# A minibinder against an ABC-type transport auxiliary lipoprotein component

The binder covers one face of a target helix, a neighboring strand and the loops around them, a surface that mixes charged and polar side chains with leucine and proline. The target is an ABC-type transport auxiliary lipoprotein component domain-containing protein from unclassified Candidatus Omnitrophota.

Target sequence: MCCLLSGCGYTTRPGLASYLRTVHVKPFVNTIDLTQLTTATNRFPIYRHGMETEVTKAVLNRFQFTGLLRPAGAEKADCRLEGELVQFRRDALRYDADQQVEEWRLSVVVNVRFYDLHVTSETPAWEEGSLTGDTTYFERGSKAESESTALDRAIQDLARRIVERVVENW

Starting 72-residue binder: MNEEELRRRVYRELRGVRSLEEFKREFKEMLKRHARDPVARMYYDYVVDNPEYDELFGKYFYEELILYRRRQ

Predicted starting complex, target first:
């Protein structure tokens, strides 16, 4: 659906420019692999295969779900969203009595750039560094869950924040 | 169907595929066969006329198939 909603019997300006109907989400570039392969620290989780594709997929699906901007091919879109994965972190949030991690925070961090292609394709209308999706999960107990399941949730949180940034004013 | 079920169909229906280019063709045909399902339809719409998404999702699901085979 489009962002041309009018209300209350007078013209309202949409938060998203009314001429923007379609978005091309360029597949996210994964920059994490270069840093993960060279680090000796085991604090960084091993790069999950296809995480940049999972982020791209989540963003596309979120646009499709919300309906404000429809996904489209590069040649027909009104705007373009570009980005790269820059960091994947797992941080201890809480420790139990035995000094073992009880709860983790997972964070997926991207840089994003947004182009209004009716204005110019050469410079972004805006860009956002270190845009972060995150979640927490328990290591043990009745609420425990796998890192993989928690990662999926963090990626959905990231996609939500990206789409919100695109469709909300600036 | 959810995405996990879609993966299981890839593993079953496309198990004999030997290359990425063959996979991209066979994946589109599989999605078309299941186009009554909203998830299959959504992926079909992404890949059918969008070469960049065809490459992205073709590569992703083909690599998932390869990894699945190695875990067996």
């Amino acid at each position: 659906m489009c962002c041309l909603l009018s209300g209350c019997g007078y013209t309202t300006r949409p938060g998203l420019a009314s001429y923007l109907r379609t978005v091309h989400v360029k597949p996210f570039v994964n920059t994490i692999d270069l840093t993960q392969l060279t680090t000796a620290t085991n604090r960084f989780p091993i790069y999950r295969h296809g995480m940049e594709t999972e982020v791209t997929k989540a963003v596309l699906n979120r646009f499709q779900f919300t309906g404000l901007l429809r996904p489209a091919g590069a040649e027909k879109a009104d705007c373009r969203l570009e980005g790269e994965l820059v960091q994947f972190r797992r941080d201890a949030l809480r420790y139990d009595a035995d000094q073992q991690v009880e709860e983790w925070r997972l964070s997926v961090v991207v840089n994003v750039r947004f182009y209004d292609l009716h204005v110019t394709s050469e410079t972004p209308a805006w860009e956002e560094g270190s845009l972060t999706g995150d979640t927490t999960y328990f290591e043990r107990g009745s609420k425990a869950e796998s890192e993989s399941t928690a990662l999926d949730r963090a990626i959905q949180d990231l996609a939500r924040r990206i789409v919100e940034r695109v469709v909300e004013n600036w | 169907m959810n995405e996990e079920e879609l993966r299981r169909r890839v593993y079953r229906e496309l198990r004999g595929v030997r290359s990425l280019e063959e996979f991209k063709r066979e994946f589109k045909e599989m999605l078309k066969r299941h186009a009554r399902d909203p998830v299959a339809r959504m992926y079909y719409d992404y890949v059918v006329d969008n070469p960049e998404y065809d490459e992205l999702f073709g590569k992703y699901f083909y690599e998932e198939l390869i990894l699945y085979r190695r875990r067996q």

All structures are computed, and the effect of each mutation is inferred from how a prediction rates the interface, not from measurement.

The target helix presents T53, E54, T56, K57, L60, N61, Q64 and F65. The strand supplies H24 and V25, followed by K26 and P27, while other loops contribute R48, H49 and P71 to K76. The binder approaches mainly through its third and fourth helices. Each variant is built on and compared with the working design, the best so far, which is initially the starting sequence.

## The fourth helix and the N-terminus

The first variant combines E3→K, L56→F and E63→V, and the modelled interaction gets much weaker. Binder E3 forms a salt bridge with target K57, L56 rests against target P27, T53 and T56, and E63 hydrogen-bonds to target H49. The variant cannot be placed reliably. Charge repulsion, crowding and a lost hydrogen bond are all plausible causes.

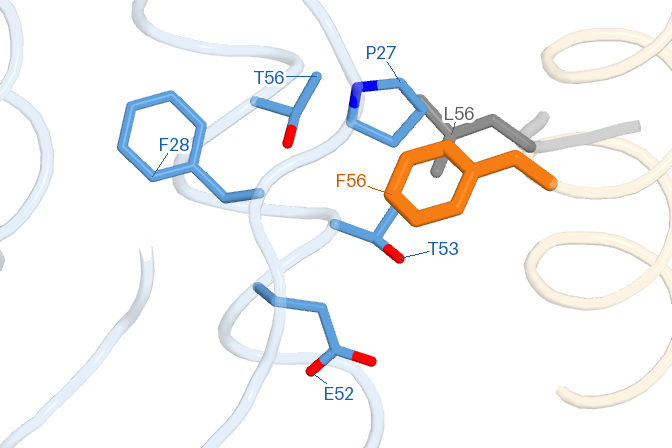
L56→F near target P27, T53 and T56, with the old side chain gray, the new one orange and target residues blue. The close-ups each come from a single predicted structure, whose polar contacts are dashed; the text counts only contacts that most of the models share.

Together, E3→N, F57→M and L67→M are predicted to diminish binding sharply. Asparagine removes the charge that pairs with target K57, and methionine replaces the ring lying against target K57 and L60. Binder L67 has no consistent partner in the starting design. No dependable complex emerges, and the mutations' effects cannot be separated.

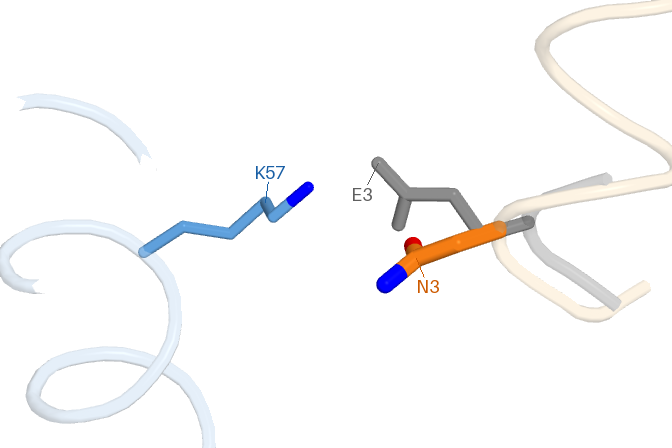
E3→N beside target K57, with the variant overlaid on the earlier pose.

The combination E52→S, Y60→K and L67→F is expected to reduce affinity greatly. Binder E52 pairs with target K26 and hydrogen-bonds to H24, while binder Y60 covers target T53 and E54 and hydrogen-bonds to the latter. Serine lacks the charge and lysine the ring, which may explain why the variant's position is unresolved.

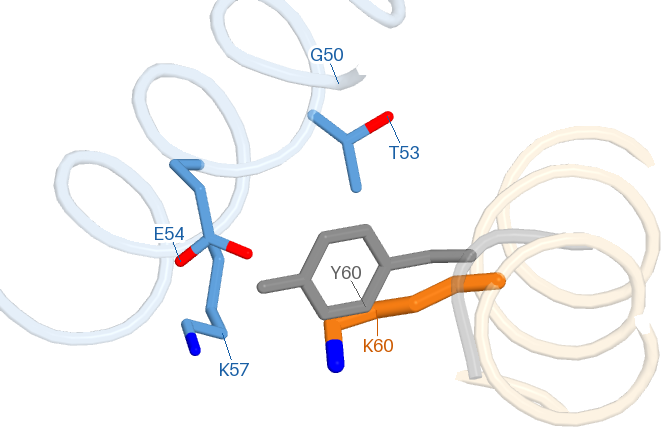
Y60→K near target T53, E54 and K57.

## The third helix and the strand edge

With A40→S, in the binder's third helix, the modelled interaction gets stronger. Neither alanine nor serine touches the target consistently, so the contacts do not explain the gain. S40 joins the working design.

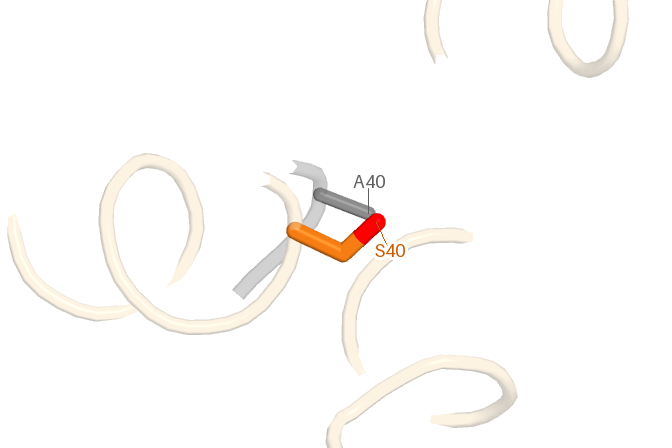
A40→S, with no target residue close enough to be drawn.

Introducing E3→H, Y53→A and Y60→A is predicted to diminish binding severely. Binder Y53 lies against target H24, V25 and L60, with hydrogen bonds to H24 and the V25 backbone. Trimming both tyrosines removes much contact surface, and histidine gives up the negative charge facing target K57. The model finds no reliable arrangement.

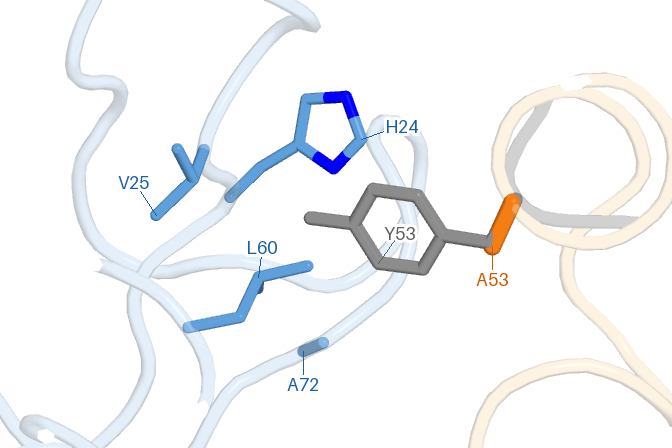
Y53→A near target H24, V25 and L60, overlaid on the earlier pose.

The set Y53→L, D54→A and L56→A is expected to enhance affinity. Binder L53 gives up the tyrosine's hydrogen bonds and settles against target P27 and L60, nonpolar partners that suit leucine. A56 retains only target P27, and position 54 has no steady partner before or after. Binder F57 gains contact with target T53, while binder M42 leaves N61 and binder E52 loses its bond to H24.

The tyrosine at 53 is evidently replaceable, although no single mutation can be credited. All three are carried forward.

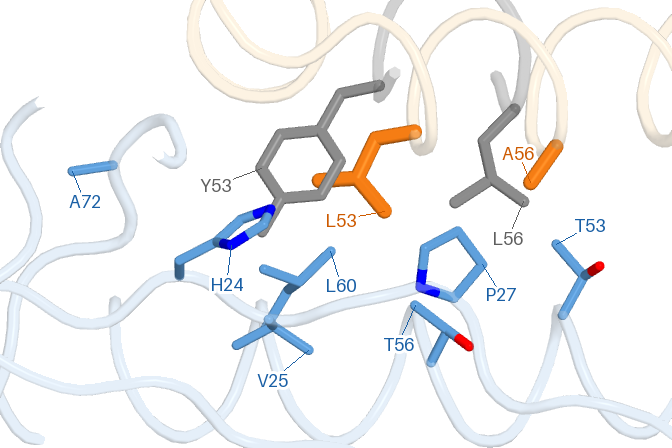
Y53→L and L56→A near target H24, V25, P27, T56 and L60.

## Around target L60, N61 and P71

When M42→D, Y46→D and L53→V are combined, the modelled interaction becomes far weaker. Binder M42 now touches target Q64, Y46 lies against target L60 and P71 and hydrogen-bonds to N61, and L53 meets target P27 and L60. The variant has no trustworthy placement. Aspartate is costly to bury and may suit this partly nonpolar patch poorly.

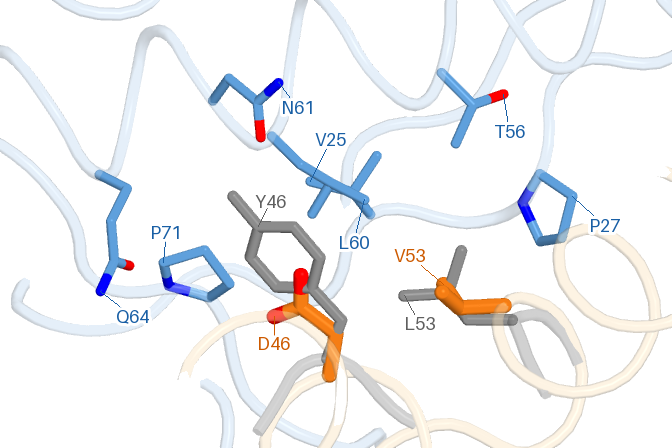
Y46→D and L53→V near target P27, L60, N61 and P71, overlaid on the earlier pose.

Y46→V, N50→T and A56→L together are predicted to boost binding. Binder V46 trades the tyrosine's contacts with target L60 and N61 for a fit against P71 and A72. Where N50 only grazes the target, T50 hydrogen-bonds to the A74 backbone, and the restored L56 reaches target T53 as well as P27.

Binder M42 also spreads onto target L60, N61 and P71, perhaps using space the tyrosine vacates, although binder L53 leaves L60 and binder F57 leaves T53. All three mutations enter the working design.

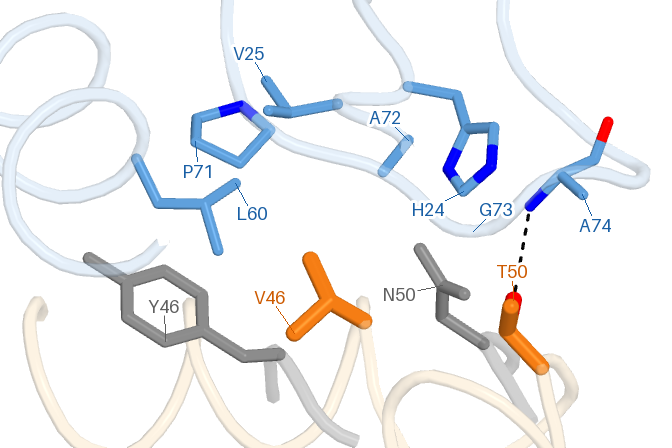
Y46→V and N50→T near target L60, P71, A72 and A74.

A single mutation, Y43→D, is expected to reduce affinity substantially. Binder Y43 hydrogen-bonds to target N61, and without it the complex is no longer modelled with confidence. Aspartate is probably too short to keep that bond, and it also replaces a broad ring with a charge.

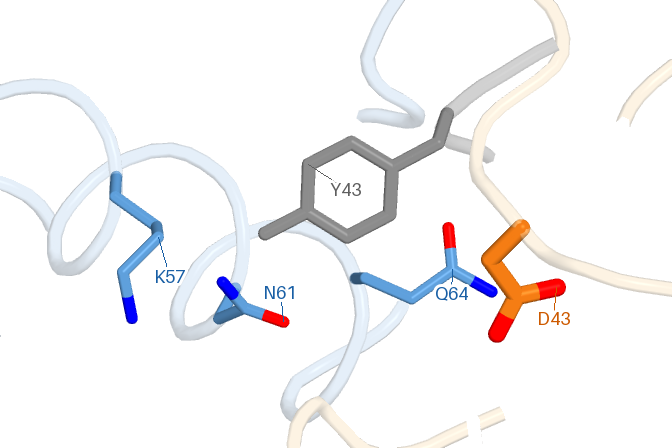
Y43→D near target K57, N61 and Q64, overlaid on the earlier pose.

With M1→H, V46→Y and L53→V, predicted binding falls steeply. Binder H1 loses the methionine's contacts with target N61 and F65, and V53 keeps target P27 but not H24. Y46 reaches target H24 and L60 and hydrogen-bonds to H24 and the backbone of V25 and A72. Binder F57 and F61 gain contacts too, but the bond from binder T50 to A74 and the salt bridge from binder E52 to K26 disappear. New contacts alone do not ensure a better prediction.

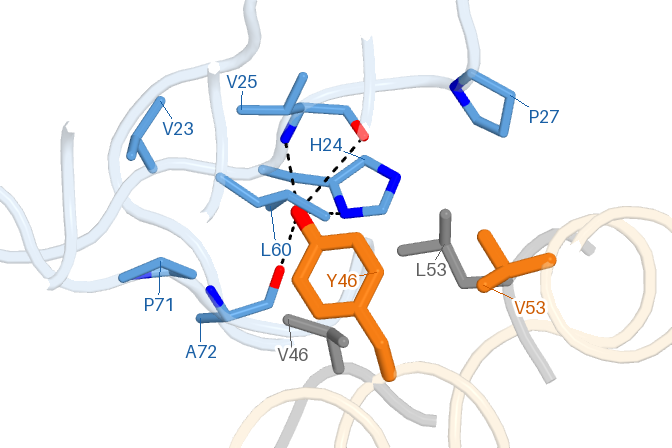
V46→Y and L53→V near target H24, V25, P27, L60 and P71.

On its own, V46→Y makes the modelled interaction much weaker. The tyrosine again touches target L60 and P71 and hydrogen-bonds to N61. Despite small gains elsewhere, binder M42 loses L60 and P71, and binder Y43 loses its bond to N61. The ring appears to compete with these neighbors. This reversal supports valine as a contributor to the earlier gain.

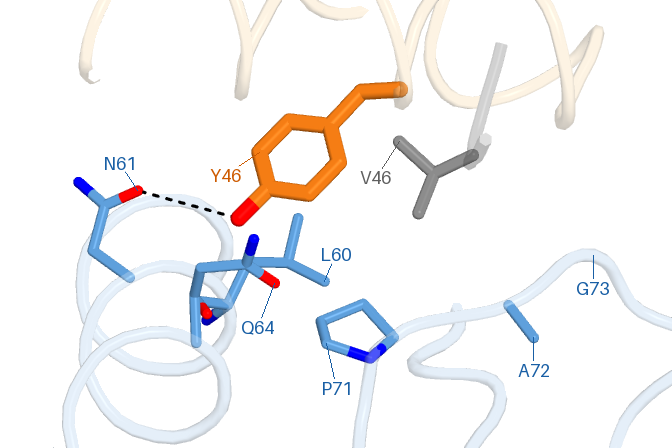
V46→Y near target L60, N61, P71 and A72.

Shortening a neighbor through M42→V is predicted to diminish binding greatly. Binder M42 spans target L60, N61, Q64 and P71, whereas the valine variant finds no dependable position. Both residues are hydrophobic, so methionine's length and flexibility probably matter, and valine's branching may also suit the helix less well.

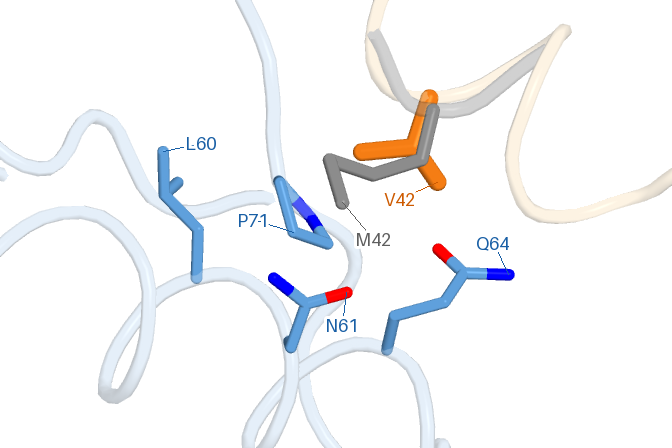
M42→V near target L60, N61, Q64 and P71, overlaid on the earlier pose.

For E3→Y, V46→F and E64→Y, the expected result is a large drop in affinity. Binder E3 engages target K57 and N61, and binder E64 forms a salt bridge with target R48 and a hydrogen bond with H49. The variant removes both charges, puts a ring back beside target P71, and cannot be docked convincingly. Crowding at 46 would fit the tyrosine result, but is not isolated here.

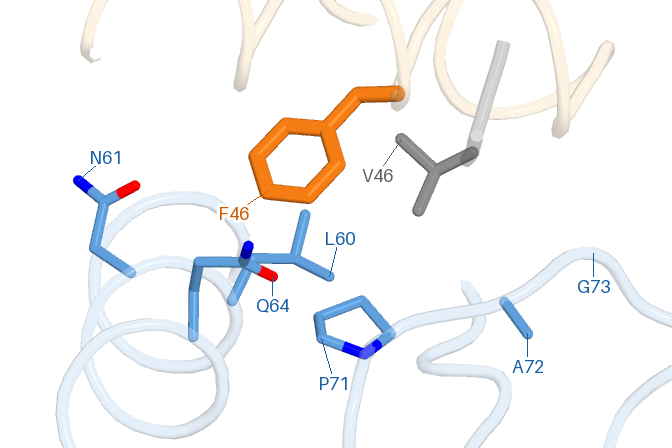
V46→F near target L60, N61, P71 and A72.

## The central helix face and its flanking loops

Adding a hydroxyl through F57→Y leaves the modelled interaction far weaker. Binder F57 lies against target K57 and L60. The tyrosine keeps L60 but moves toward target P27 and T56 and hydrogen-bonds to the V25 backbone. The binder shifts, and its E3 loses contact with K57 and N61 while its M42 leaves N61. Satisfying the hydroxyl may come at the expense of the wider fit.

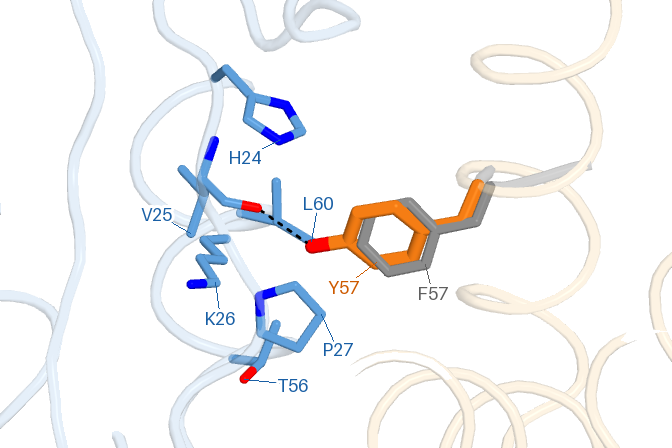
F57→Y near target V25, P27, T56 and L60, with the old binder overlaid on the new pose.

The charge reversal D49→K, in a binder loop, is expected to reduce affinity sharply. D49 only skims target G73 to K76, whereas the lysine ends up brushing target H49 in a different binding arrangement. Repulsion from target K76 is possible, but such faint contacts do not establish a cause.

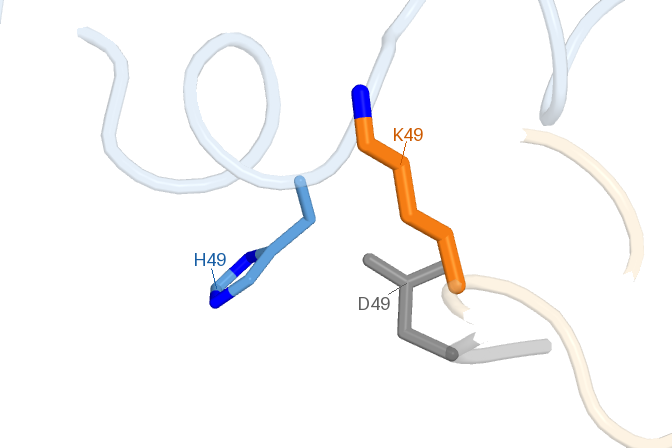
D49→K near target H49, with the old binder overlaid on the new pose.

Combining T50→Q, L53→N and Y60→S is predicted to diminish binding markedly. Binder Q50 touches target A74 without the backbone hydrogen bond, and N53 keeps target P27 but loses H24. S60 hydrogen-bonds to target K57 but no longer covers H49 and E54 as the tyrosine does. Binder F57 and F61 gain contacts, while binder E52 loses its salt bridge and E63 and E64 loosen their hold on H49. The losses are too widespread to assign to one mutation.

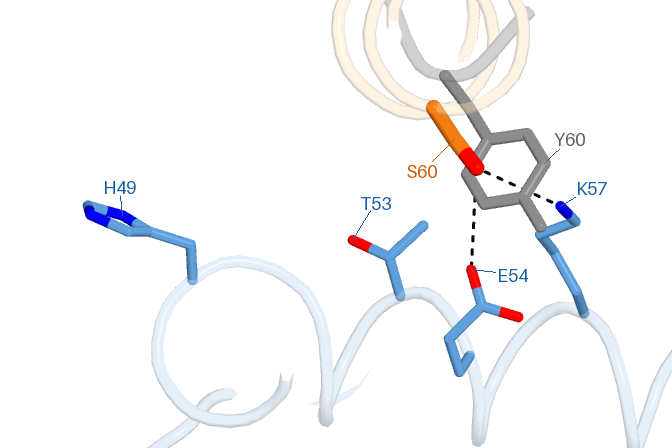
Y60→S near target H49, T53, E54 and K57.

With R7→M, P38→F and F57→M, the modelled interaction gets much weaker. Binder R7 sits near the like charge of target K57, and P38 only grazes target Q64. Any relief of repulsion is not enough, and the variant's placement is uncertain. Both variants containing F57→M fare poorly, but each carries other mutations.

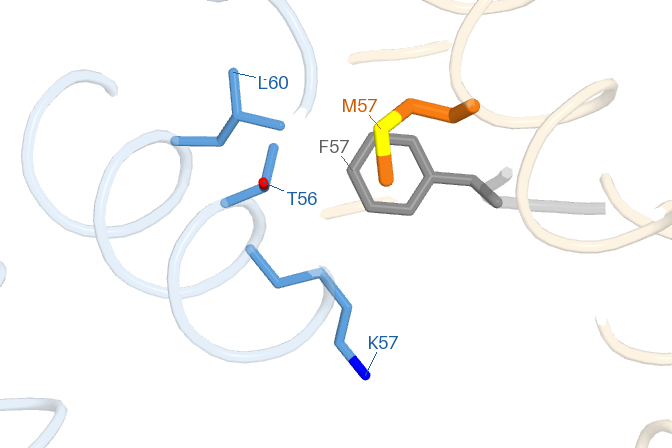
F57→M near target T56, K57 and L60.

The mutation L67→K is expected to reduce affinity considerably. Binder L67 now rests against target R48, while lysine makes no lasting contact, plausibly because the positive charges repel. Farther away, binder Y43, E52 and L53 lose their respective links to target N61, K26 and H24.

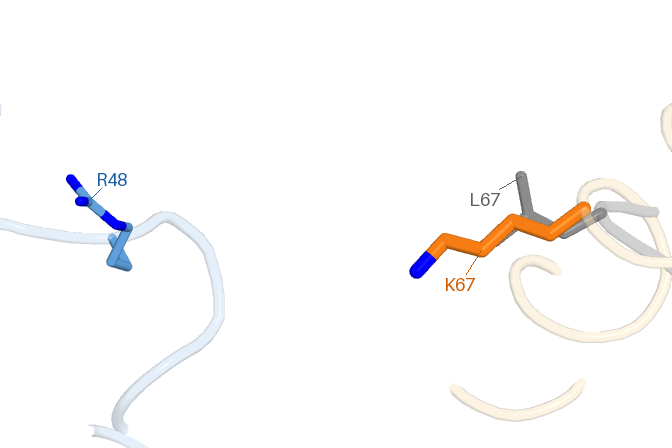
L67→K beside target R48.

## The complete interface

The best design overall carries A40→S, Y46→V, N50→T, Y53→L and D54→A, with position 56 returned to leucine. Its interface is confidently modelled, and its predicted binding is far stronger than that of the starting design.

Final sequence: MNEEELRRRVYRELRGVRSLEEFKREFKEMLKRHARDPVSRMYYDVVVDTPELAELFGKYFYEELILYRRRQ

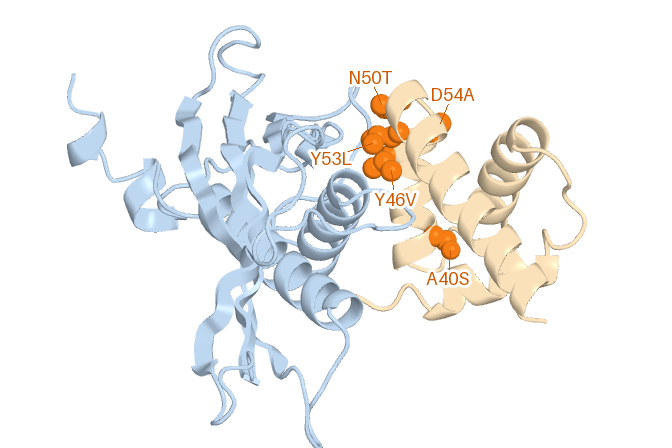
The final complex, with the target pale blue, the binder pale orange and side chains that differ from the start shown as orange spheres.

The predictions favor a nonpolar center with closely matched side-chain sizes. Single mutations support a long, flexible methionine at binder position 42 across target L60 and P71, a compact valine at 46 beside P71 and A72, and phenylalanine at 57 against K57 and L60. They also support tyrosine at 43 for target N61, leucine at 67 for target R48, and serine at 40 for reasons that remain unclear.

Evidence from combined mutations is less specific. It favors binder leucines at 53 and 56 around target P27, threonine at 50 for the A74 backbone, and tyrosine at 60 over H49, E54 and K57. Around the rim, binder glutamates at 3, 52, 63 and 64 complement target K57, K26, H49 and R48, respectively.

The changes to avoid in the binder, according to these models, are an aromatic ring at 46, valine at 42, aspartate at 43, an added hydroxyl at 57, and lysine at 49 or 67. A new hydrogen bond appears to be a poor trade when it displaces the neighboring contacts.